# Fitting a nanobody to a nucleoside 2-deoxyribosyltransferase

The nanobody covered a patch formed largely by the last strand and helix of its target, the nucleoside 2-deoxyribosyltransferase from Candidatus Bathyarchaeota. Lysines and glutamates lay there beside hydrophobic side chains from neighbouring strands.

Target sequence: MVKVYIAGPLFTEGERWLLERVDEACRNLGLETYLPHRDTSPEMGVHKIYESHLKALKECEVLVAVLDGADVDSGTAFELGYFKALGKPVIGLRTDLRALHLPRHGETPEVNLMVRFSLDKYVKSLAELAEALK

Starting nanobody: EVQLQASGGGLVQAGGSLRLSCAASGSIDRMLRMAWYRQSPGKERELVAKSQLFKTDYADSVKGRFTISNDAAKNTVDLQMNSLKPEDTAVYYCNALFALKGSPPGKTEDVWGQGTQVTVSS

Here is the predicted structure of the unmutated complex.
């Protein structure tokens, strides 16, 4: 059974909602998931939470990173980089439309170049994510 | 309006090799998944090879002999077929799912190429 690490910002209700939709999409396909705000709790304390995340990064076989925001969340970028160094596949999901006005004269990636070119798949909706995981 | 155009089919002797290629055209943003299927007379179309993010699925009858590959920059999907057998004789079809250019992101299109005949003689 493939287990998916779900990475992304969790600071707002919208951010948590989106990660929960990613979790649902994975589980609807029969995949197991690690969802940080479901699978840890504040009572653990910050060091135990970090240890839990790191263990999950080592155990999961695929990482799905939500890349929305003005820049990629630093925790998400760390987790993505760690996962890439382990040689495991990374999917990036970006639903954020704010970068639609990219320079018409230049070739600027929609997200930071280190993140963009670390992705094995780049998807822009939950529907595309589900198709990419099949 | 995305189209897949297959090439590389033909007649080959048993034990030989062929490389099928499928080139995509149209307003393509990203290729999400890809596969090759085949159909022999009187049989249903069957999956030959499917490339997924973390694994590649091959039909048992072609494992070790066929290799699926792609060039995402050129939107091509290839199938390298080695050690061909008469049983591999079929019409081969490429299939891919594309995310199309557009705003908001991104309608998808599941596209089938026209078949290409592969005939393997004894």
């Amino acid at each position: 059974m493939v287990k998916v690490y779900i990475a992304g910002p969790l600071f707002t209700e919208g951010e948590r909602w989106l990660l929960e939709r990613v979790d649902e999409a994975c589980r609807n396909l029969g995949l197991e998931t690690y969802l940080p705000h479901r699978d840890t709790s504040p009572e653990m304390g910050v060091h135990k939470i970090y240890e839990s995340h790191l263990k999950a990064l080592k155990e999961c076989e695929v990482l799905v990173a939500v890349l929305d925001g003005a820049d990629v969340d630093s925790g998400t970028a760390f987790e993505l980089g760690y996962f890439k160094a382990l040689g495991k596949p990374v999917i990036g999901l970006r639903t954020d439309l704010r970068a639609l006005h990219l320079p018409r004269h230049g070739e600027t990636p929609e997200v930071n170049l280190m993140v963009r070119f670390s992705l094995d798949k780049y998807v822009k909706s939950l529907a595309e994510l589900a198709e990419a995981l099949k | 309006e995305v189209q897949l155009q297959a090439s590389g089919g033909g007649l080959v002797q048993a034990g030989g090799s062929l490389r099928l290629s499928c080139a995509a055209s149209g307003s393509i943003d990203r290729m999400l998944r890809m596969a090759w299927y085949r159909q022999s007379p009187g049989k249903e179309r069957e999956l030959v090879a499917k490339s997924q993010l973390f694994k590649t699925d091959y039909a048992d009858s072609v494992k070790g002999r066929f290799t699926i590959s792609n060039d995402a920059a050129k939107n091509t999907v290839d199938l390298q077929m080695n050690s061909l057998k008469p049983e591999d004789t079929a019409v081969y079809y490429c299939n891919a799912l594309f995310a199309l250019k557009g705003s908001p992101p991104g309608k998808t299109e599941d596209v089938w190429g026209q078949g290409t005949q592969v005939t393997v003689s004894s």

All structures and binding outcomes here were computed, and none was measured. A script chose the substitutions and applied them to the parent, meaning the best design so far. Residues are numbered sequentially along each chain, without an antibody numbering scheme.

Trial 1. T108S removed a methyl group from Thr108 in the binder's CDR3 loop, which only grazed target Glu128. Predicted affinity was lower, and the starting design remained the parent. The variant could not be placed reliably on the target, and so faint a contact did not explain the loss.

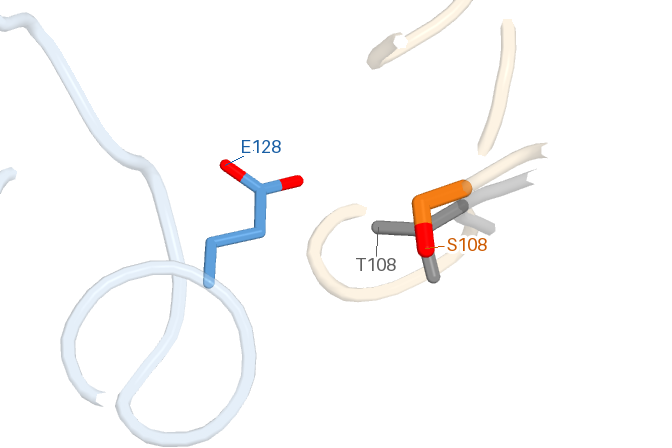
T108S beside target Glu128, with the old side chain in gray, the new one in orange and the target in blue. Each close-up shows one of several predicted models, with close polar atoms joined by dashes; only those that persist from model to model count as bonds in the text.

Trial 2. L32I, L97S and G106R came together. Binder Leu32, in CDR1, had rested on target Glu128 and hydrogen-bonded through its backbone to Lys121; in CDR3, Leu97 lay against target Glu131 and Gly106 brushed Glu128. The variant was expected to be a weaker binder and was dropped. No dependable binding arrangement emerged, and no single substitution could be blamed.

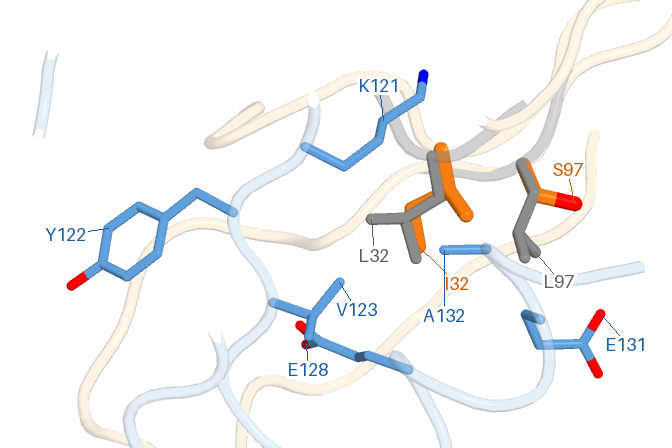
L32I and L97S near target Lys121, Glu128 and Glu131, with the variant overlaid on the earlier pose.

Trial 3. S103F put an aromatic ring in CDR3, where serine had made no consistent target contact. Predicted affinity fell, so serine stayed. The variant's placement was uncertain, leaving the cause unclear.

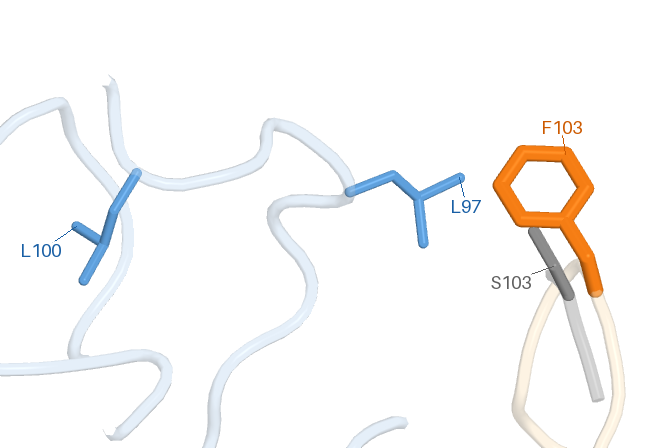
S103F with target Leu97 and Leu100.

Trial 4. M31E in CDR1 and K50R in CDR2 changed residues that had only skimmed target Lys121 and Lys134, respectively. Predicted affinity was higher, and this design became the parent. Glu31 still only skimmed Lys121, Arg50 had no lasting contact, and binder Leu32 lost its backbone hydrogen bond. A negative charge near Lys121 may have helped, but the contacts did not explain the gain, and neither substitution was tested alone.

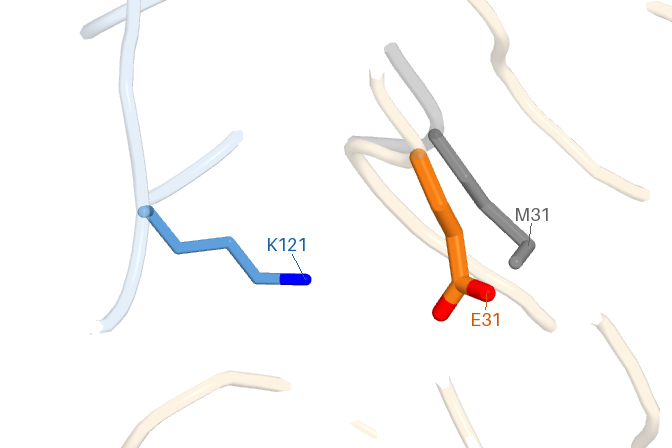
M31E beside target Lys121.

Trial 5. R30S, L32Y and P105F altered CDR1 and CDR3. Binder Arg30 had formed a salt bridge with target Glu128, hydrogen-bonded to the Tyr122 backbone, and lain against Tyr122 and the like-charged Lys124. Leu32 had touched target Glu128, and Pro105 target Leu97. Expected to be a much weaker binder, the variant was discarded. It had no trustworthy pose; losing the arginine's network was one plausible cause.

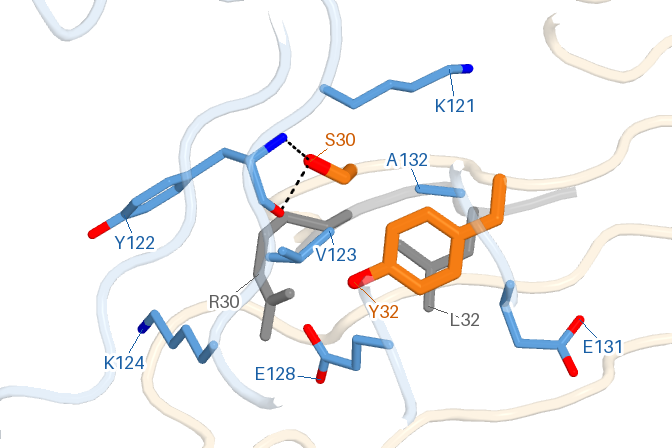
L32Y and R30S with target Tyr122, Lys124 and Glu128.

Trial 6. R30L, L32Y and L97S replaced the same arginine, along with the binder leucines resting on target Glu128 and Glu131. Predicted affinity was far lower, and the parent stood. No reliable complex emerged. Leucine is unable to supply arginine's charge or side-chain hydrogen bonds, though the other substitutions may also have hurt.

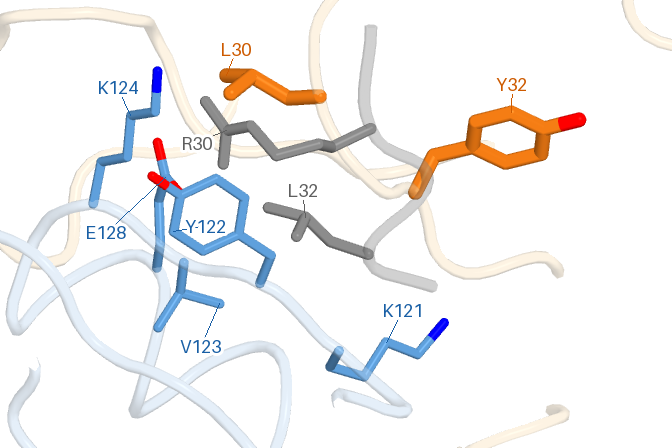
R30L and L32Y near target Tyr122, Lys124 and Glu128, with the variant overlaid on the earlier pose.

Trial 7. L53F enlarged a CDR2 leucine that had sat against target Pro89, Ile91, Asp120 and Lys121. The result was expected to be a stronger binder and was carried forward. Phe53 kept those contacts and also reached Val62 and Leu133, suggesting that its ring filled this largely hydrophobic patch better. Nearby, binder Phe54 gained contact with target Pro89, while Gln52 stopped leaning on target Lys134 and hydrogen-bonded to the Ala132 backbone.

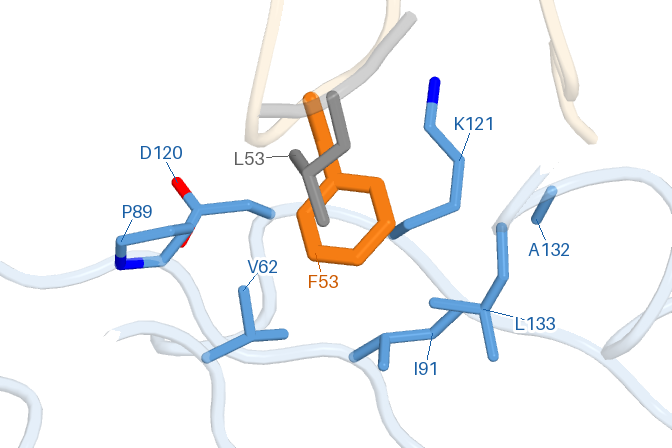
L53F among target Val62, Pro89, Ile91 and Leu133.

Trial 8. R50Y, Q52W and T108R changed CDR2 and CDR3. In this parent, Arg50 grazed target Lys134, Gln52 hydrogen-bonded to the target backbone at Glu131, Ala132 and Lys134, and Thr108 rested on Glu128. Predicted affinity dropped sharply, and nothing was kept. The nanobody adopted a different pose, with Trp52 against target Gly87, Lys88 and Pro89, Arg108 salt-bridged to target Glu61, and Tyr50 lacking a steady partner. These contacts apparently could not make up for the original arrangement.

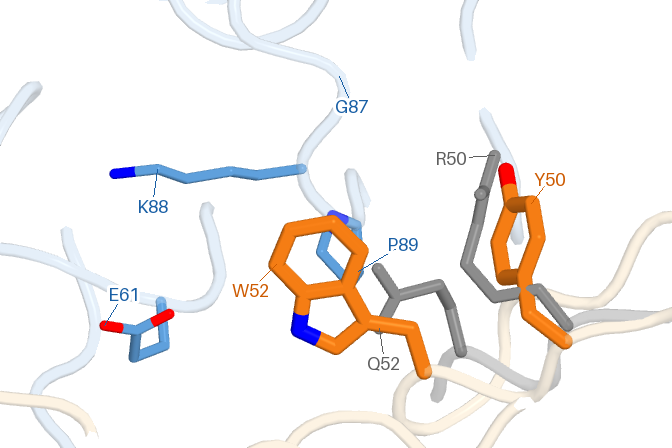
Q52W and R50Y with target Glu61, Gly87, Lys88 and Pro89, the old binder overlaid on the new pose.

Trial 9. R30D, F53I and K55Y replaced the binder's salt-bridging arginine, its ring on the hydrophobic patch, and a CDR2 lysine that brushed target Leu133 and Lys134. The variant was expected to be a far weaker binder and was set aside. Its position was unresolved, but aspartate near target Glu128 could have turned attraction into repulsion.

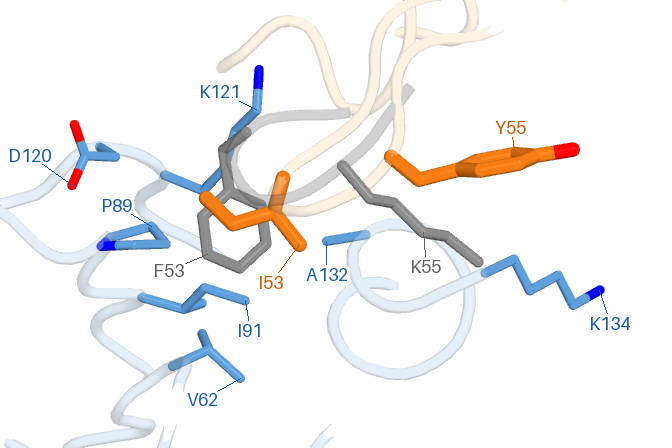
F53I and K55Y with target Val62, Pro89, Ile91 and Lys134.

Trial 10. T108S returned, now in a parent whose Thr108 pressed against target Glu128. Predicted affinity was about the same, so the parent was retained. Serine kept the contact, suggesting that the methyl group was dispensable here, and binder Gly106 switched its backbone hydrogen bond from target Glu128 to Ser125. The contrast with trial 1 showed how a substitution's effect can depend on its background.

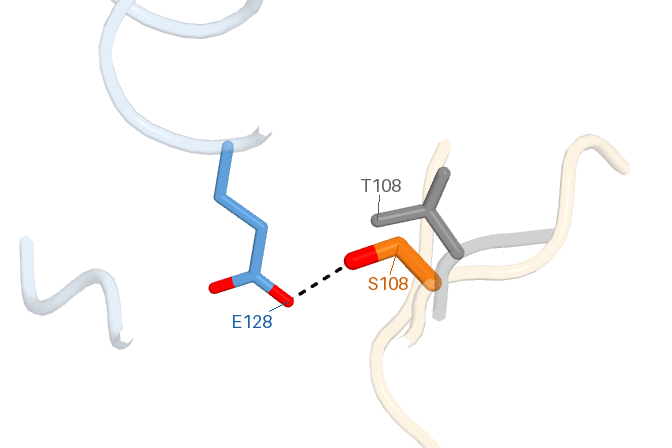
T108S next to target Glu128.

Trial 11. R33N replaced a CDR1 arginine that had formed a salt bridge with target Glu131. This left predicted affinity essentially unchanged and was not adopted. Asn33 hydrogen-bonded to both the backbone and side chain of Glu131, which probably offset the lost charge pair.

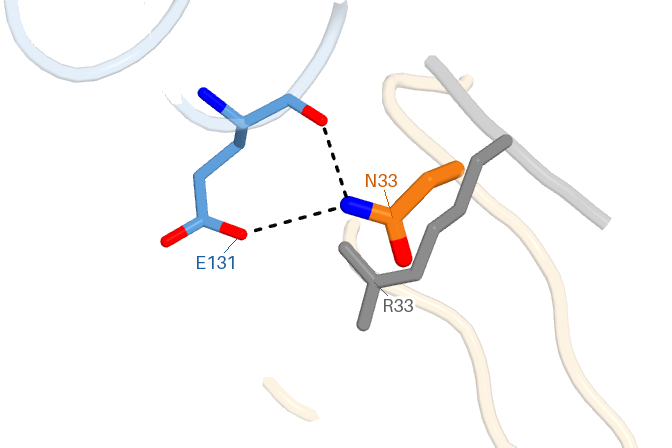
R33N next to target Glu131.

Trial 12. L32D, F53Y and G106R involved all three binding loops. Leu32 had lain against target Glu128, Phe53 had covered the hydrophobic patch, and the Gly106 backbone had hydrogen-bonded to Glu128. Predicted affinity was much lower, and the parent stayed. With no credible pose, the possible causes included repulsion between Asp32 and the target's glutamates, a buried tyrosine hydroxyl, and the loss of glycine's flexibility.

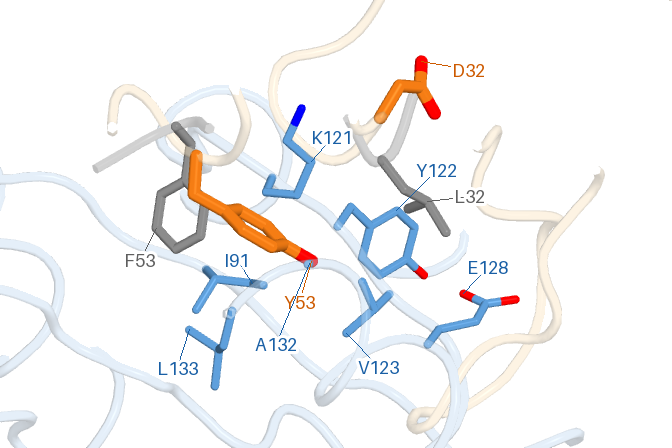
F53Y and L32D near target Ile91, Glu128 and Leu133, with the variant overlaid on the earlier pose.

Trial 13. R30F changed only the binder arginine that engaged target Tyr122, Lys124 and Glu128. This design was expected to be a much weaker binder, and Arg30 was kept. The variant could not be positioned with confidence. Phenylalanine offers bulk without charge or side-chain hydrogen bonds, so the arginine's polar interactions probably mattered, consistent with trials 5, 6 and 9.

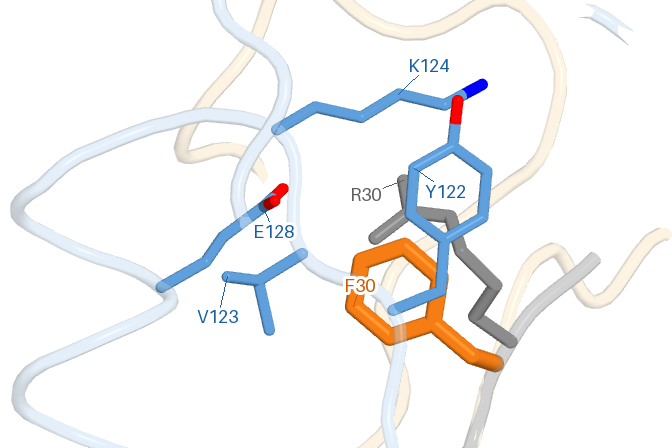
R30F with target Tyr122, Val123, Lys124 and Glu128.

Trial 14. L32F, F53L and F54M redistributed the binder's hydrophobic bulk. Leu32 had touched target Glu128, Phe53 the patch around Ile91, and Phe54 target Val2, Val62, Pro89 and Leu133. Predicted affinity held roughly level, and the parent remained. Phe32 added contact with Glu131, while Leu53 and Met54 covered less of the target. Binder Arg33 lost its salt bridge, and Gln52 lost hydrogen bonds but settled against target Lys134. Gains and losses may have cancelled.

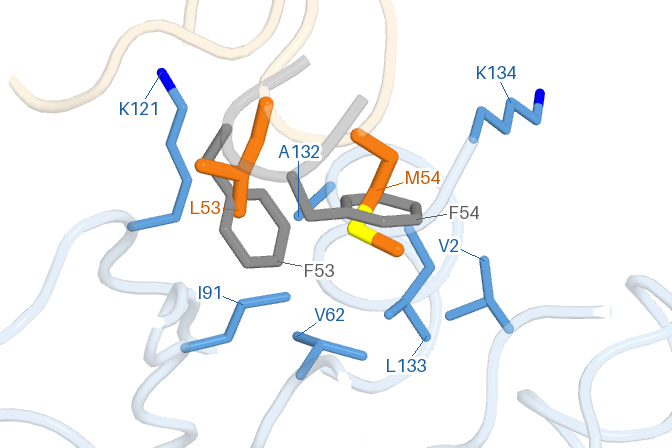
F53L and F54M with target Val2, Val62, Ile91 and Leu133.

Trial 15. L32I, R33N and T108S were combined. Binder Leu32 and Thr108 had both rested on target Glu128, and Arg33 had paired with Glu131. Predicted affinity was higher, and all three were kept. Ile32 touched target Glu128, Glu131 and Ala132 and regained the backbone hydrogen bond to Lys121. Asn33 hydrogen-bonded to the Glu131 backbone, Ser108 to Glu128, and Gly106 to Ser125 instead of Glu128. Since R33N and T108S had each been neutral in this parent, Ile32 was a likely contributor, though the combination may have been necessary.

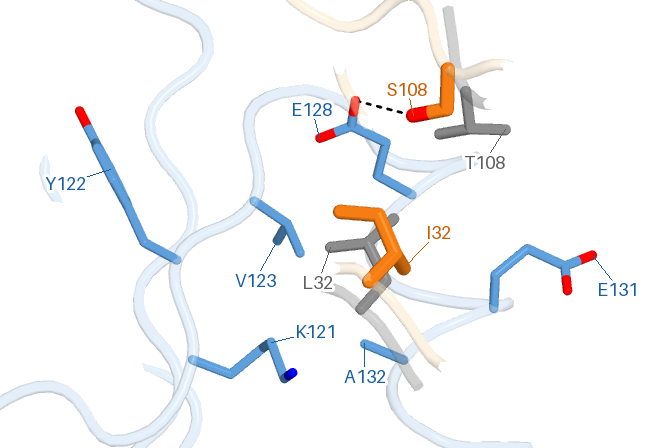
L32I and T108S with target Lys121, Glu128, Glu131 and Ala132.

The design from trial 15 was the best overall, carrying M31E, L32I, R33N, K50R, L53F and T108S. Its interface was modelled with confidence, and its predicted affinity was far higher than that of the starting nanobody.

Final nanobody: EVQLQASGGGLVQAGGSLRLSCAASGSIDREINMAWYRQSPGKERELVARSQFFKTDYADSVKGRFTISNDAAKNTVDLQMNSLKPEDTAVYYCNALFALKGSPPGKSEDVWGQGTQVTVSS

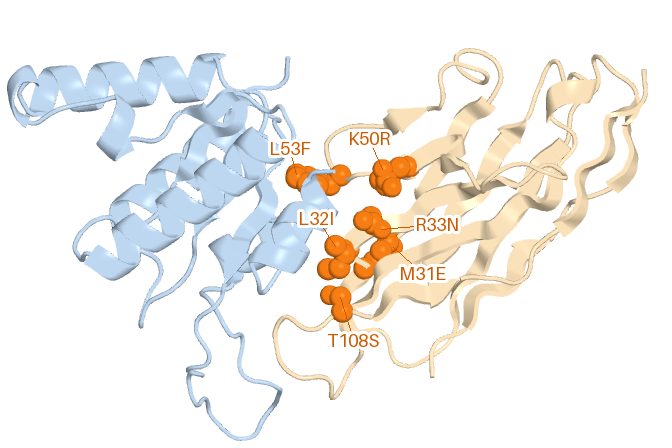
The final complex, with the target in pale blue, the binder in pale orange and side chains that differ from the start as orange spheres.

Against this target, the predictions favored arginine at binder position 30, linking target Glu128 to the Tyr122 backbone, and hydrophobic side chains at 53 and 54 over the patch around target Val62, Pro89 and Leu133. Phenylalanine outperformed leucine at 53 when changed alone. Along the target's last helix, the preferred combination was a branched hydrophobic residue at 32 with neutral hydrogen-bonding residues at 33, 52 and 108; a salt bridge to Glu131 appeared optional.

The clearest thing to avoid was replacing Arg30. Phenylalanine at 103 also lowered predicted affinity, as did combinations containing tyrosine or aspartate at 32, tryptophan at 52, serine at 97 or arginine at 106, although those binder substitutions were never tested alone.